# Nanobody design against a Bacillota YkyB-like protein

The site on this YkyB-like protein poses a problem of mixed chemistry. Its strands present valine and leucine side chains among polar and acidic ones, while a nearby helix and loops add charges of both signs. A binder must cover the hydrophobic patch without leaving polar groups buried and unpaired.

Target sequence, possibly one domain of the protein: MRYLKQNELDLASRYLFLSMAITVIRQDRKHMEQGKFKIKEPYMEMLGKMELEARKERRELRKQMDQMKLQVVESGRNDSFTSFLFLAHGYEEKRNYFNPAIRKKVENILFELMRRSQRSVQHDDQQPKVSNGNGPQE

Starting nanobody: QVQLVESGGGLVQAEGSLRLSCLVSGDISGFYIMGWYRQAPGKQREFVARIDDSDSPIYADSVRGRFTISKDNSKKTLYLQMGSLQPEDTAVYYCRLINRGDYWGQGTQVTVSS

Structure prediction before any mutation:
């Protein structure tokens, strides 16, 4: 068969969009560090937790892609579409994505990462409630 | 903007060796993949080898153990060292670069005689 199997496509697609989400988080962290916020530490902590979760998942996805000899790479871009080549062993598949749809996929991953980061909301809260602690993701 | 020029093809006897080179001109930014493909007369173009930014090579089963892909970033050159050549390796060999575009060289002929 000359086309990627559905599981190969799903795996490489997740890796691709998760990688974009990591880039977005890193850019946003840089912008927030340089921005004029009165109190930025809760937002910086949230983004840090999201990046950590994303990198953990990407590391696992990369292991699976390496076992399957899968790669994905940008092969073209214009104002409306971005093209990617999905490479598996000795065959390949080109896919064109509408740029706003890419943005939506990345946004959805960011929301998912926010929810996953909230699973560590069991903070030890023995200090008086007038002080801060590690903020939950919200 | 990006151009690829292959060299190093030629006629060689079976069990011989050749080294192909591919010079890249133009700017490369971000993640990329480079590779070698070949097309024998009357056949479809087929994958030979590819390598990414991390120098992690992937080979077609038919050439694994006989061919080695490598790159020299300072010279912007991709290489294919071909050993233990057989008549079935006879083809036009093409260099490819995928980096925010999909670029191909014009190819270099490799002919392996018995």
């Amino acid at each position: 068969m000359r086309y990627l199997k559905q599981n190969e496509l799903d795996l490489a697609s997740r890796y691709l969009f998760l990688s974009m989400a990591i880039t977005v988080i890193r850019q946003d962290r840089k912008h927030m560090e340089q921005g004029k916020f009165k109190i930025k530490e809760p937002y910086m902590e949230m983004l840090g937790k999201m990046e950590l979760e994303a990198r953990k998942e990407r590391r696992e996805l990369r292991k699976q892609m390496d076992q399957m000899k899968l790669q994905v790479v940008e092969s073209g871009r214009n104002d409306s579409f971005t093209s990617f080549l999905f490479l598996a062993h000795g065959y390949e598949e080109k896919r064109n994505y509408f740029n706003p749809a890419i943005r939506k996929k990345v946004e959805n991953i960011l929301f998912e990462l926010m929810r996953r980061s909230q699973r560590s909301v069991q903070h030890d809260d023995q200090q008086p409630k007038v002080s801060n602690g590690n903020g939950p993701q919200e | 903007q990006v151009q690829l020029v292959e060299s190093g093809g030629g006629l060689v006897q079976a069990e011989g060796s050749l080294r192909l080179s591919c010079l890249v001109s133009g700017d490369i930014s971000g993640f990329y993949i480079m590779g070698w493909y070949r097309q024998a007369p009357g056949k479809q173009r087929e994958f030979v080898a590819r390598i990414d930014d991390s120098d992690s090579p992937i080979y077609a089963d038919s050439v694994r153990g006989r061919f080695t892909i490598s790159k020299d970033n300072s010279k912007k050159t991709l290489y294919l060292q071909m050993g233990s050549l057989q008549p079935e390796d006879t083809a036009v060999y093409y260099c490819r670069l995928i980096n925010r575009g999909d670029y191909w060289g014009q190819g270099t002929q490799v002919t392996v005689s018995s």

All structures and binding effects here are computed, not measured. Numbering is sequential along each chain, not by an antibody scheme. Every mutation is in the binder, and each design is made from, and compared with, the working design, meaning the best so far.

## Design 1: isoleucine 33 to glutamate, aspartate 52 to serine, isoleucine 58 to serine, glycine 101 to glutamine

This variant is predicted to bind far worse and has no reliable pose. In the starting binder, Ile33 of CDR1 rests against target Gln71, Val73 and Leu87. In CDR2, Asp52 hydrogen-bonds to target Gln71 and Ile58 touches target Lys69. Burying glutamate on a hydrophobic patch is probably costly, though any of the mutations could contribute.

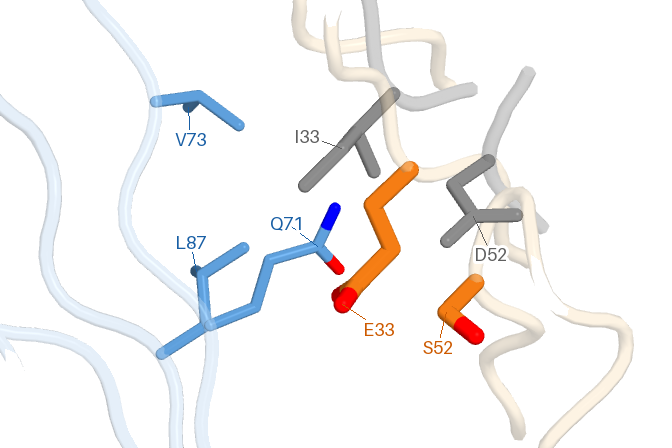
Isoleucine 33 to glutamate and aspartate 52 to serine near target Gln71, Val73 and Leu87, with old side chains gray, new ones orange and target residues blue. These views use one predicted model apiece and draw its polar contacts as dashes; the text counts only contacts that most of the models share.

## Design 2: tyrosine 32 to methionine, isoleucine 33 to aspartate, arginine 96 to serine, glycine 101 to leucine

The binder bearing these mutations falls far below the working design in predicted binding and cannot be placed with confidence. Position 33 again becomes acidic. In CDR3, serine cannot replace the salt bridge from Arg96 to target Glu92, and leucine may crowd the spot where Gly101 bonds backbone to backbone with target Ser75.

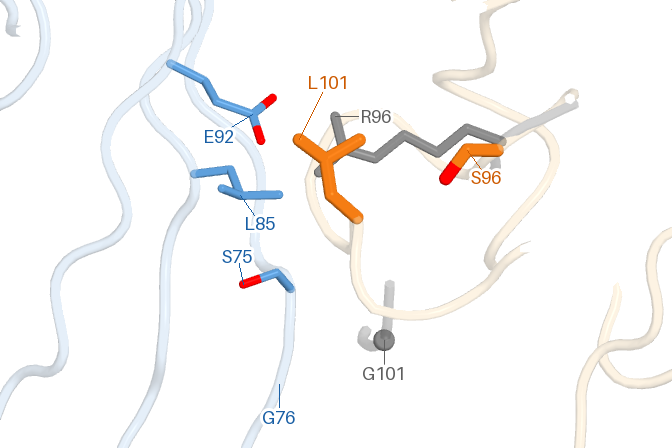
Glycine 101 to leucine and arginine 96 to serine, overlaid on the earlier pose near target Ser75 and Glu92.

## Design 3: isoleucine 33 to threonine, arginine 50 to glycine, arginine 100 to threonine, aspartate 102 to glycine

The predicted change in binding is a large decrease, with no dependable pose. Arg50 in CDR2 hydrogen-bonds to target Gln71 and the backbone of target Lys69 and His89, while lying against Leu87. Glycine can do none of this, making it a likely but unisolated cause.

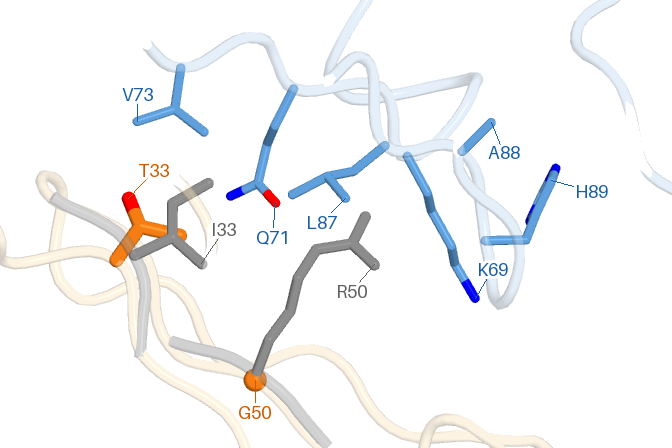
Isoleucine 33 to threonine and arginine 50 to glycine, overlaid on the earlier pose near target Lys69, Gln71, Leu87 and His89.

## Design 4: isoleucine 58 to valine, arginine 100 to glycine

For this binder, the pair is predicted to be roughly neutral and is not kept. Val58 holds the contact with target Lys69 and adds His89. Gly100 retains the backbone hydrogen bond to target Glu74, shedding both the salt bridge to that residue and a like-charge approach to target Arg77. Those effects may offset each other. Binder Gly101 also loses its bond to target Ser75.

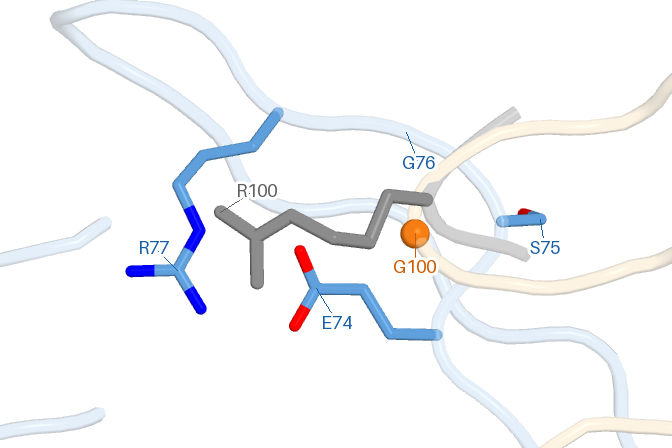
Arginine 100 to glycine beside target Glu74, Ser75 and Arg77.

## Design 5: arginine 50 to methionine, aspartate 52 to histidine, isoleucine 58 to tyrosine, glycine 101 to asparagine

The variant is expected to bind far worse, and its position on the target is uncertain. Methionine offers much of the length of Arg50 but no hydrogen-bond donors. The new rings at 52 and 58 may also crowd target Gln71 and Lys69.

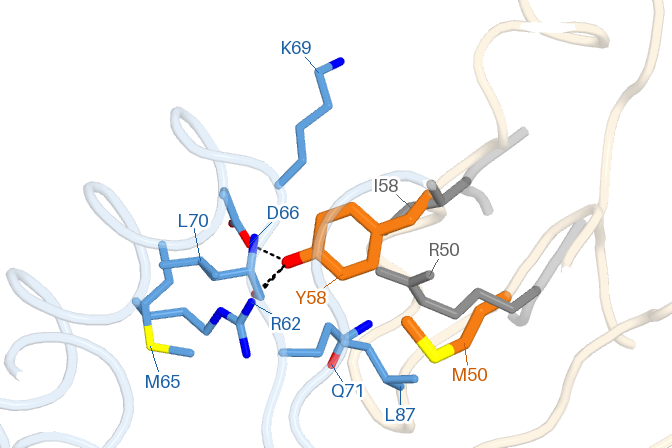
Arginine 50 to methionine and isoleucine 58 to tyrosine near target Lys69, Gln71 and Leu87.

## Design 6: isoleucine 98 to leucine, arginine 100 to asparagine

The binder with this pair underperforms the working design in the prediction. Ile98 in CDR3 contacts target Val73, Ser75 and Leu85, whereas Leu98 misses Ser75. Asn100 shows the same contact changes as Gly100 in design 4, and the bond from binder Gly101 is again lost. That comparison casts some suspicion on leucine's different branching, without isolating it.

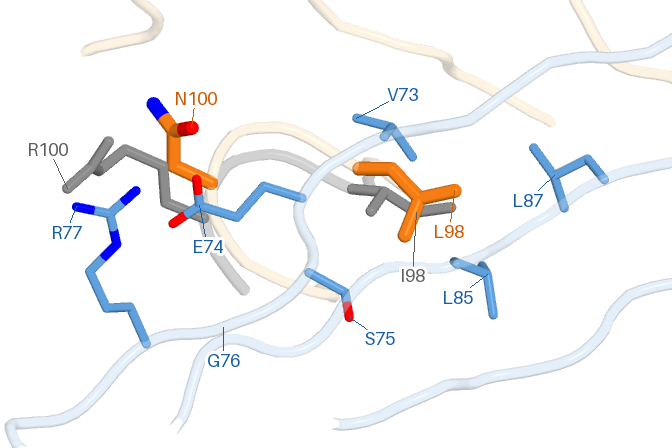
Isoleucine 98 to leucine and arginine 100 to asparagine near target Val73, Glu74, Ser75 and Leu85.

## Design 7: isoleucine 33 to leucine, aspartate 52 to tyrosine, arginine 96 to isoleucine, isoleucine 98 to leucine

Computed binding drops sharply, and no convincing pose emerges. Both isoleucines over target Val73 change shape, target Glu92 loses its charged partner, and a bulky ring replaces the aspartate beside target Gln71. Keeping positions 33 and 98 hydrophobic is not enough in this combination.

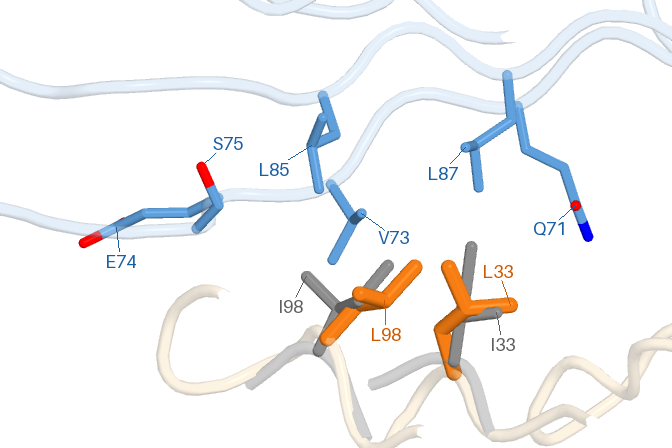
Isoleucine 98 to leucine and isoleucine 33 to leucine, overlaid on the earlier pose near target Val73, Leu85 and Leu87.

## Design 8: tyrosine 32 to serine, arginine 96 to leucine, arginine 100 to serine, glycine 101 to aspartate

For this binder, the mutations are predicted to hinder binding severely, leaving the pose unresolved. Binder Tyr32 only grazes target Val73, so CDR3 seems the likelier source. It gives up its salt bridges to target Glu92 and Glu74 and gains a negative charge near the latter.

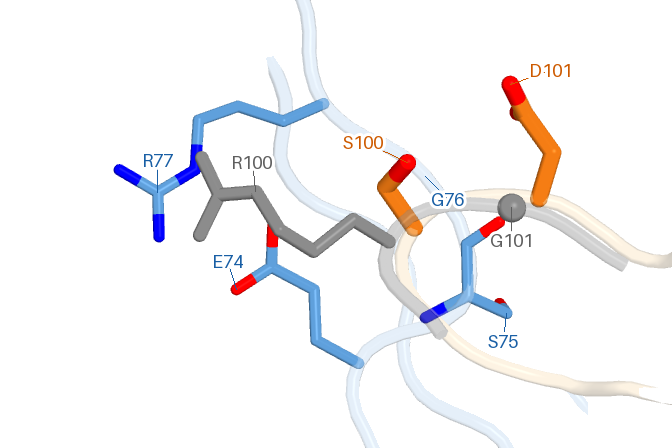
Arginine 100 to serine and glycine 101 to aspartate, overlaid on the earlier pose near target Glu74, Ser75 and Arg77.

## Design 9: tyrosine 32 to tryptophan, isoleucine 33 to methionine, arginine 96 to lysine, glycine 101 to leucine

This variant is modelled as binding far worse, without a trustworthy pose. Lysine preserves the charge facing target Glu92 but lacks arginine's reach and planar head. The other mutations add length or bulk near target Val73 and Ser75, so lysine cannot be judged alone.

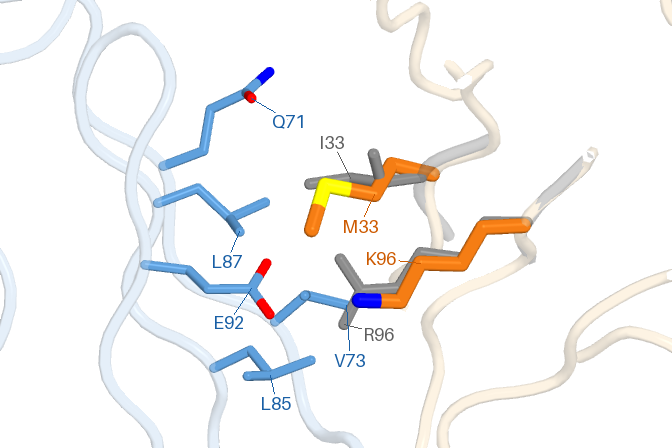
Isoleucine 33 to methionine and arginine 96 to lysine, overlaid on the earlier pose near target Val73, Leu87 and Glu92.

## Design 10: serine 54 to arginine, isoleucine 58 to threonine

The binder bearing this pair is predicted to outperform the working design and replaces it. Ser54 in CDR2 has no stable contact, but Arg54 forms a salt bridge with Asp66 on the target helix, despite approaching target Arg62. Thr58 touches target Lys69 and His89, as valine does in design 4. The salt bridge is therefore the more plausible source of the gain.

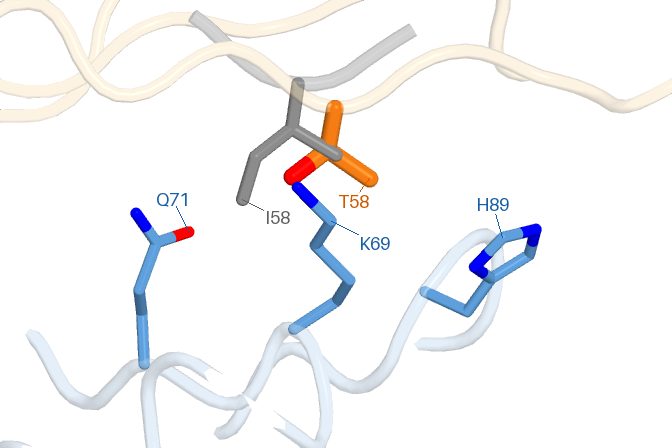
Isoleucine 58 to threonine beside target Lys69, Gln71 and His89.

## Design 11: isoleucine 33 to valine, glycine 101 to serine

Predicted binding is about unchanged, and neither mutation is retained. Val33 touches the same target residues as isoleucine, suggesting that a compact, branched hydrophobe suffices. Ser101 only brushes the target strand, as Gly101 now does. Elsewhere, binder Asp52 trades its hydrogen bond to target Gln71 for simple contact and nears the like-charged Asp66, while binder Arg100 gains a backbone bond to target Gly76.

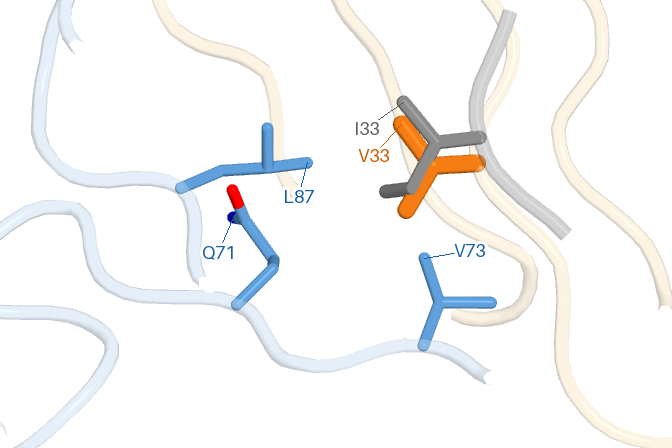
Isoleucine 33 to valine against target Gln71, Val73 and Leu87.

## Design 12: aspartate 52 to tyrosine, threonine 58 to asparagine, tyrosine 59 to lysine, glycine 101 to asparagine

For this binder, the set is expected to weaken binding greatly, and no clear pose is found. Tyrosine may again be too large beside target Gln71, and Asn58 lacks the branched shape that threonine sets against target Lys69 and His89. Binder Tyr59 and Gly101 make only marginal contacts beforehand.

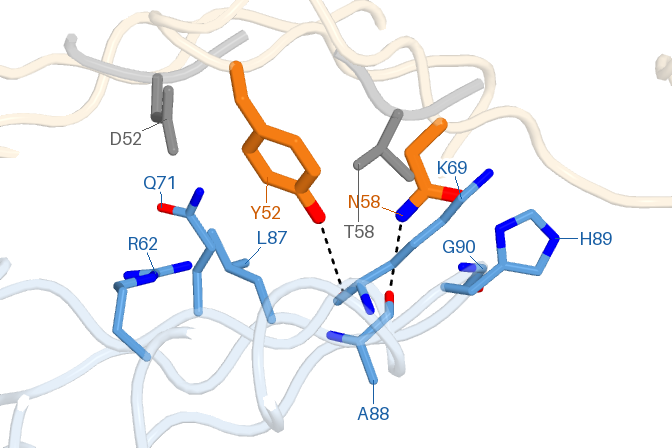
Threonine 58 to asparagine and aspartate 52 to tyrosine near target Lys69, Gln71 and His89.

## Design 13: aspartate 52 to asparagine, threonine 58 to valine

The variant is predicted to bind about as well, so the working design stays. Both mutations preserve size. Asn52 touches target Gln71 without the hydrogen bond, and Val58 keeps target Lys69 but not His89. Binder Arg50 exchanges its backbone partner, target His89, for Leu87 and Ala88, perhaps compensating, while framework Phe47 leaves target Gly90.

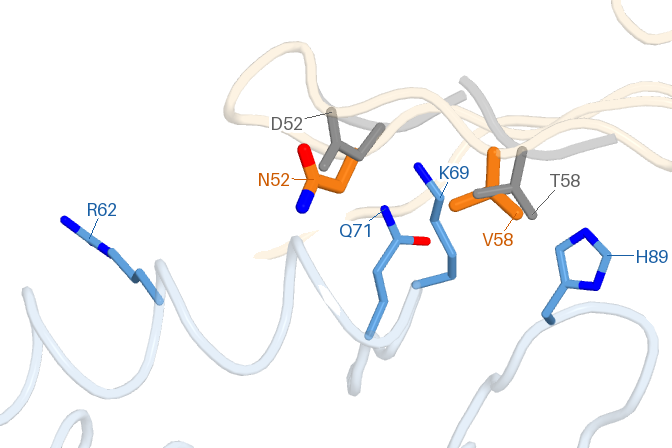
Threonine 58 to valine and aspartate 52 to asparagine near target Lys69, Gln71 and His89.

## Design 14: isoleucine 33 to methionine, aspartate 102 to histidine

The binder carrying this pair trails the working design by far in predicted binding and has no settled pose. Asp102 in CDR3 merely skims target Ser75 and Leu85, whereas Ile33 sits on the hydrophobic patch. A poor fit of the longer, flexible methionine is plausible, although histidine could instead disturb CDR3.

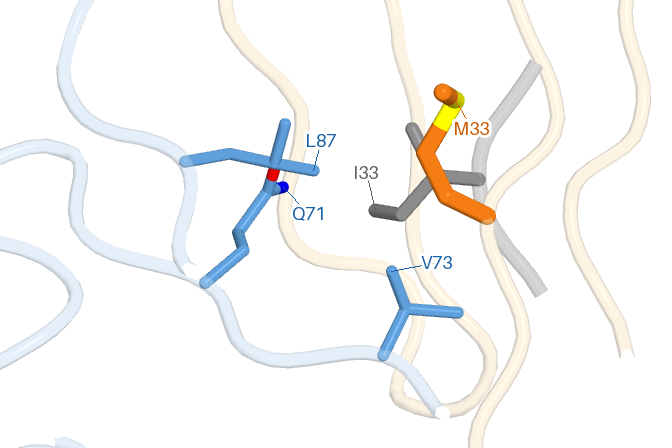
Isoleucine 33 to methionine near target Gln71, Val73 and Leu87.

## Design 15: phenylalanine 31 to methionine, aspartate 52 to asparagine, proline 57 to isoleucine, threonine 58 to valine

Predicted binding increases, and this becomes the working design. The mutations at 52 and 58 are neutral together in design 13, which points to those at 31 and 57, or to the combination. In CDR1, Phe31 contacts target Val73, while Met31 reaches helical Tyr15 instead. Ile57 loses proline's backbone bond to target Lys69, but neighboring binder Ser56 gains hydrogen bonds to target Asp66 and Gln71. Removing proline may let CDR2 settle differently.

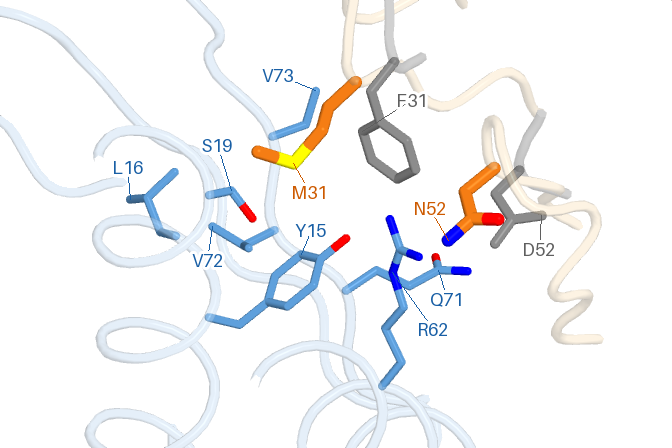
Phenylalanine 31 to methionine and aspartate 52 to asparagine near target Tyr15, Gln71 and Val73.

## Design 16: glycine 30 to aspartate, aspartate 53 to phenylalanine, asparagine 99 to serine, arginine 100 to glycine

For this binder, the mutations are predicted to help binding, and all are carried forward. Gly100 keeps the backbone bond to target Glu74 and removes the positive charge near target Arg77. Phe53 just reaches target Tyr15, Ser99 remains marginal, and Asp30 has no lasting contact. Binder Met31, Ile33 and Val58 lose target Tyr15, Leu87 and His89, respectively. The contacts do not clearly explain the gain.

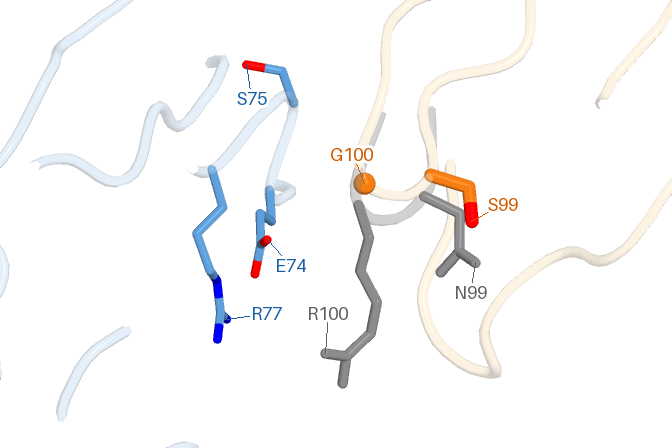
Arginine 100 to glycine and asparagine 99 to serine near target Glu74, Ser75 and Arg77.

## Design 17: arginine 50 to lysine, arginine 54 to tyrosine, serine 56 to asparagine, glycine 101 to arginine

This variant is expected to bind far worse, with no credible pose, and is dropped. Lysine probably cannot reproduce the spread of hydrogen bonds from Arg50 to the target backbone. Tyr54 cannot form the salt bridge to target Asp66, and Asn56 alters another partner of that residue.

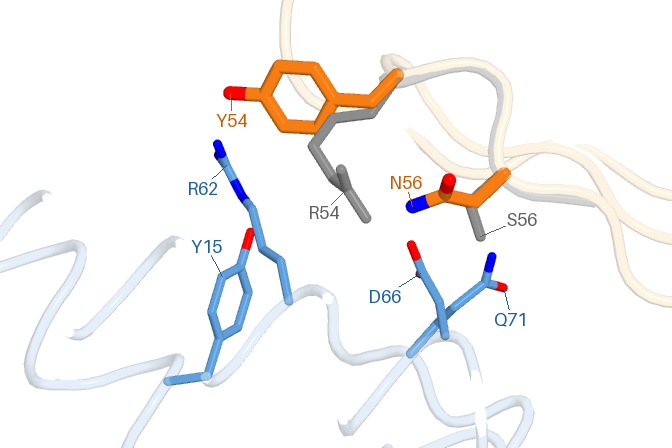
Arginine 54 to tyrosine and serine 56 to asparagine, overlaid on the earlier pose near target Arg62, Asp66 and Gln71.

## The final design

Design 16 is the best overall, combining the mutations of designs 10, 15 and 16. It is predicted to bind far better than the start, with a confidently modelled interface.

Final sequence: QVQLVESGGGLVQAEGSLRLSCLVSGDISDMYIMGWYRQAPGKQREFVARINFRDSIVYADSVRGRFTISKDNSKKTLYLQMGSLQPEDTAVYYCRLISGGDYWGQGTQVTVSS

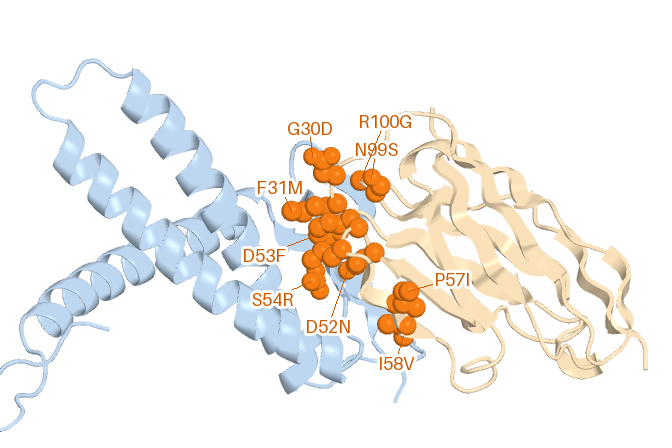
The final complex, with the target pale blue, the binder pale orange and side chains that differ from the start as orange spheres.

## What the target wants from a binder

The predictions favor compact, branched hydrophobes over target Val73, Leu85 and Leu87: isoleucine or valine at binder position 33, and isoleucine at 98. Around them, they favor binder Arg50 bonding to the target backbone and Gln71, Arg96 pairing with target Glu92, and Arg54 and Ser56 engaging target Asp66.

Binder position 52 accepts aspartate or asparagine beside target Gln71, and 58 accepts isoleucine, valine or threonine against target Lys69. At 100, glycine is enough to keep the backbone bond to target Glu74.

The predictions disfavor replacing Arg50 or Arg96, putting charge or methionine at 33, placing rings at 52, and using anything larger than serine at 101. Each was tried only alongside other mutations, so these cautions remain inferences.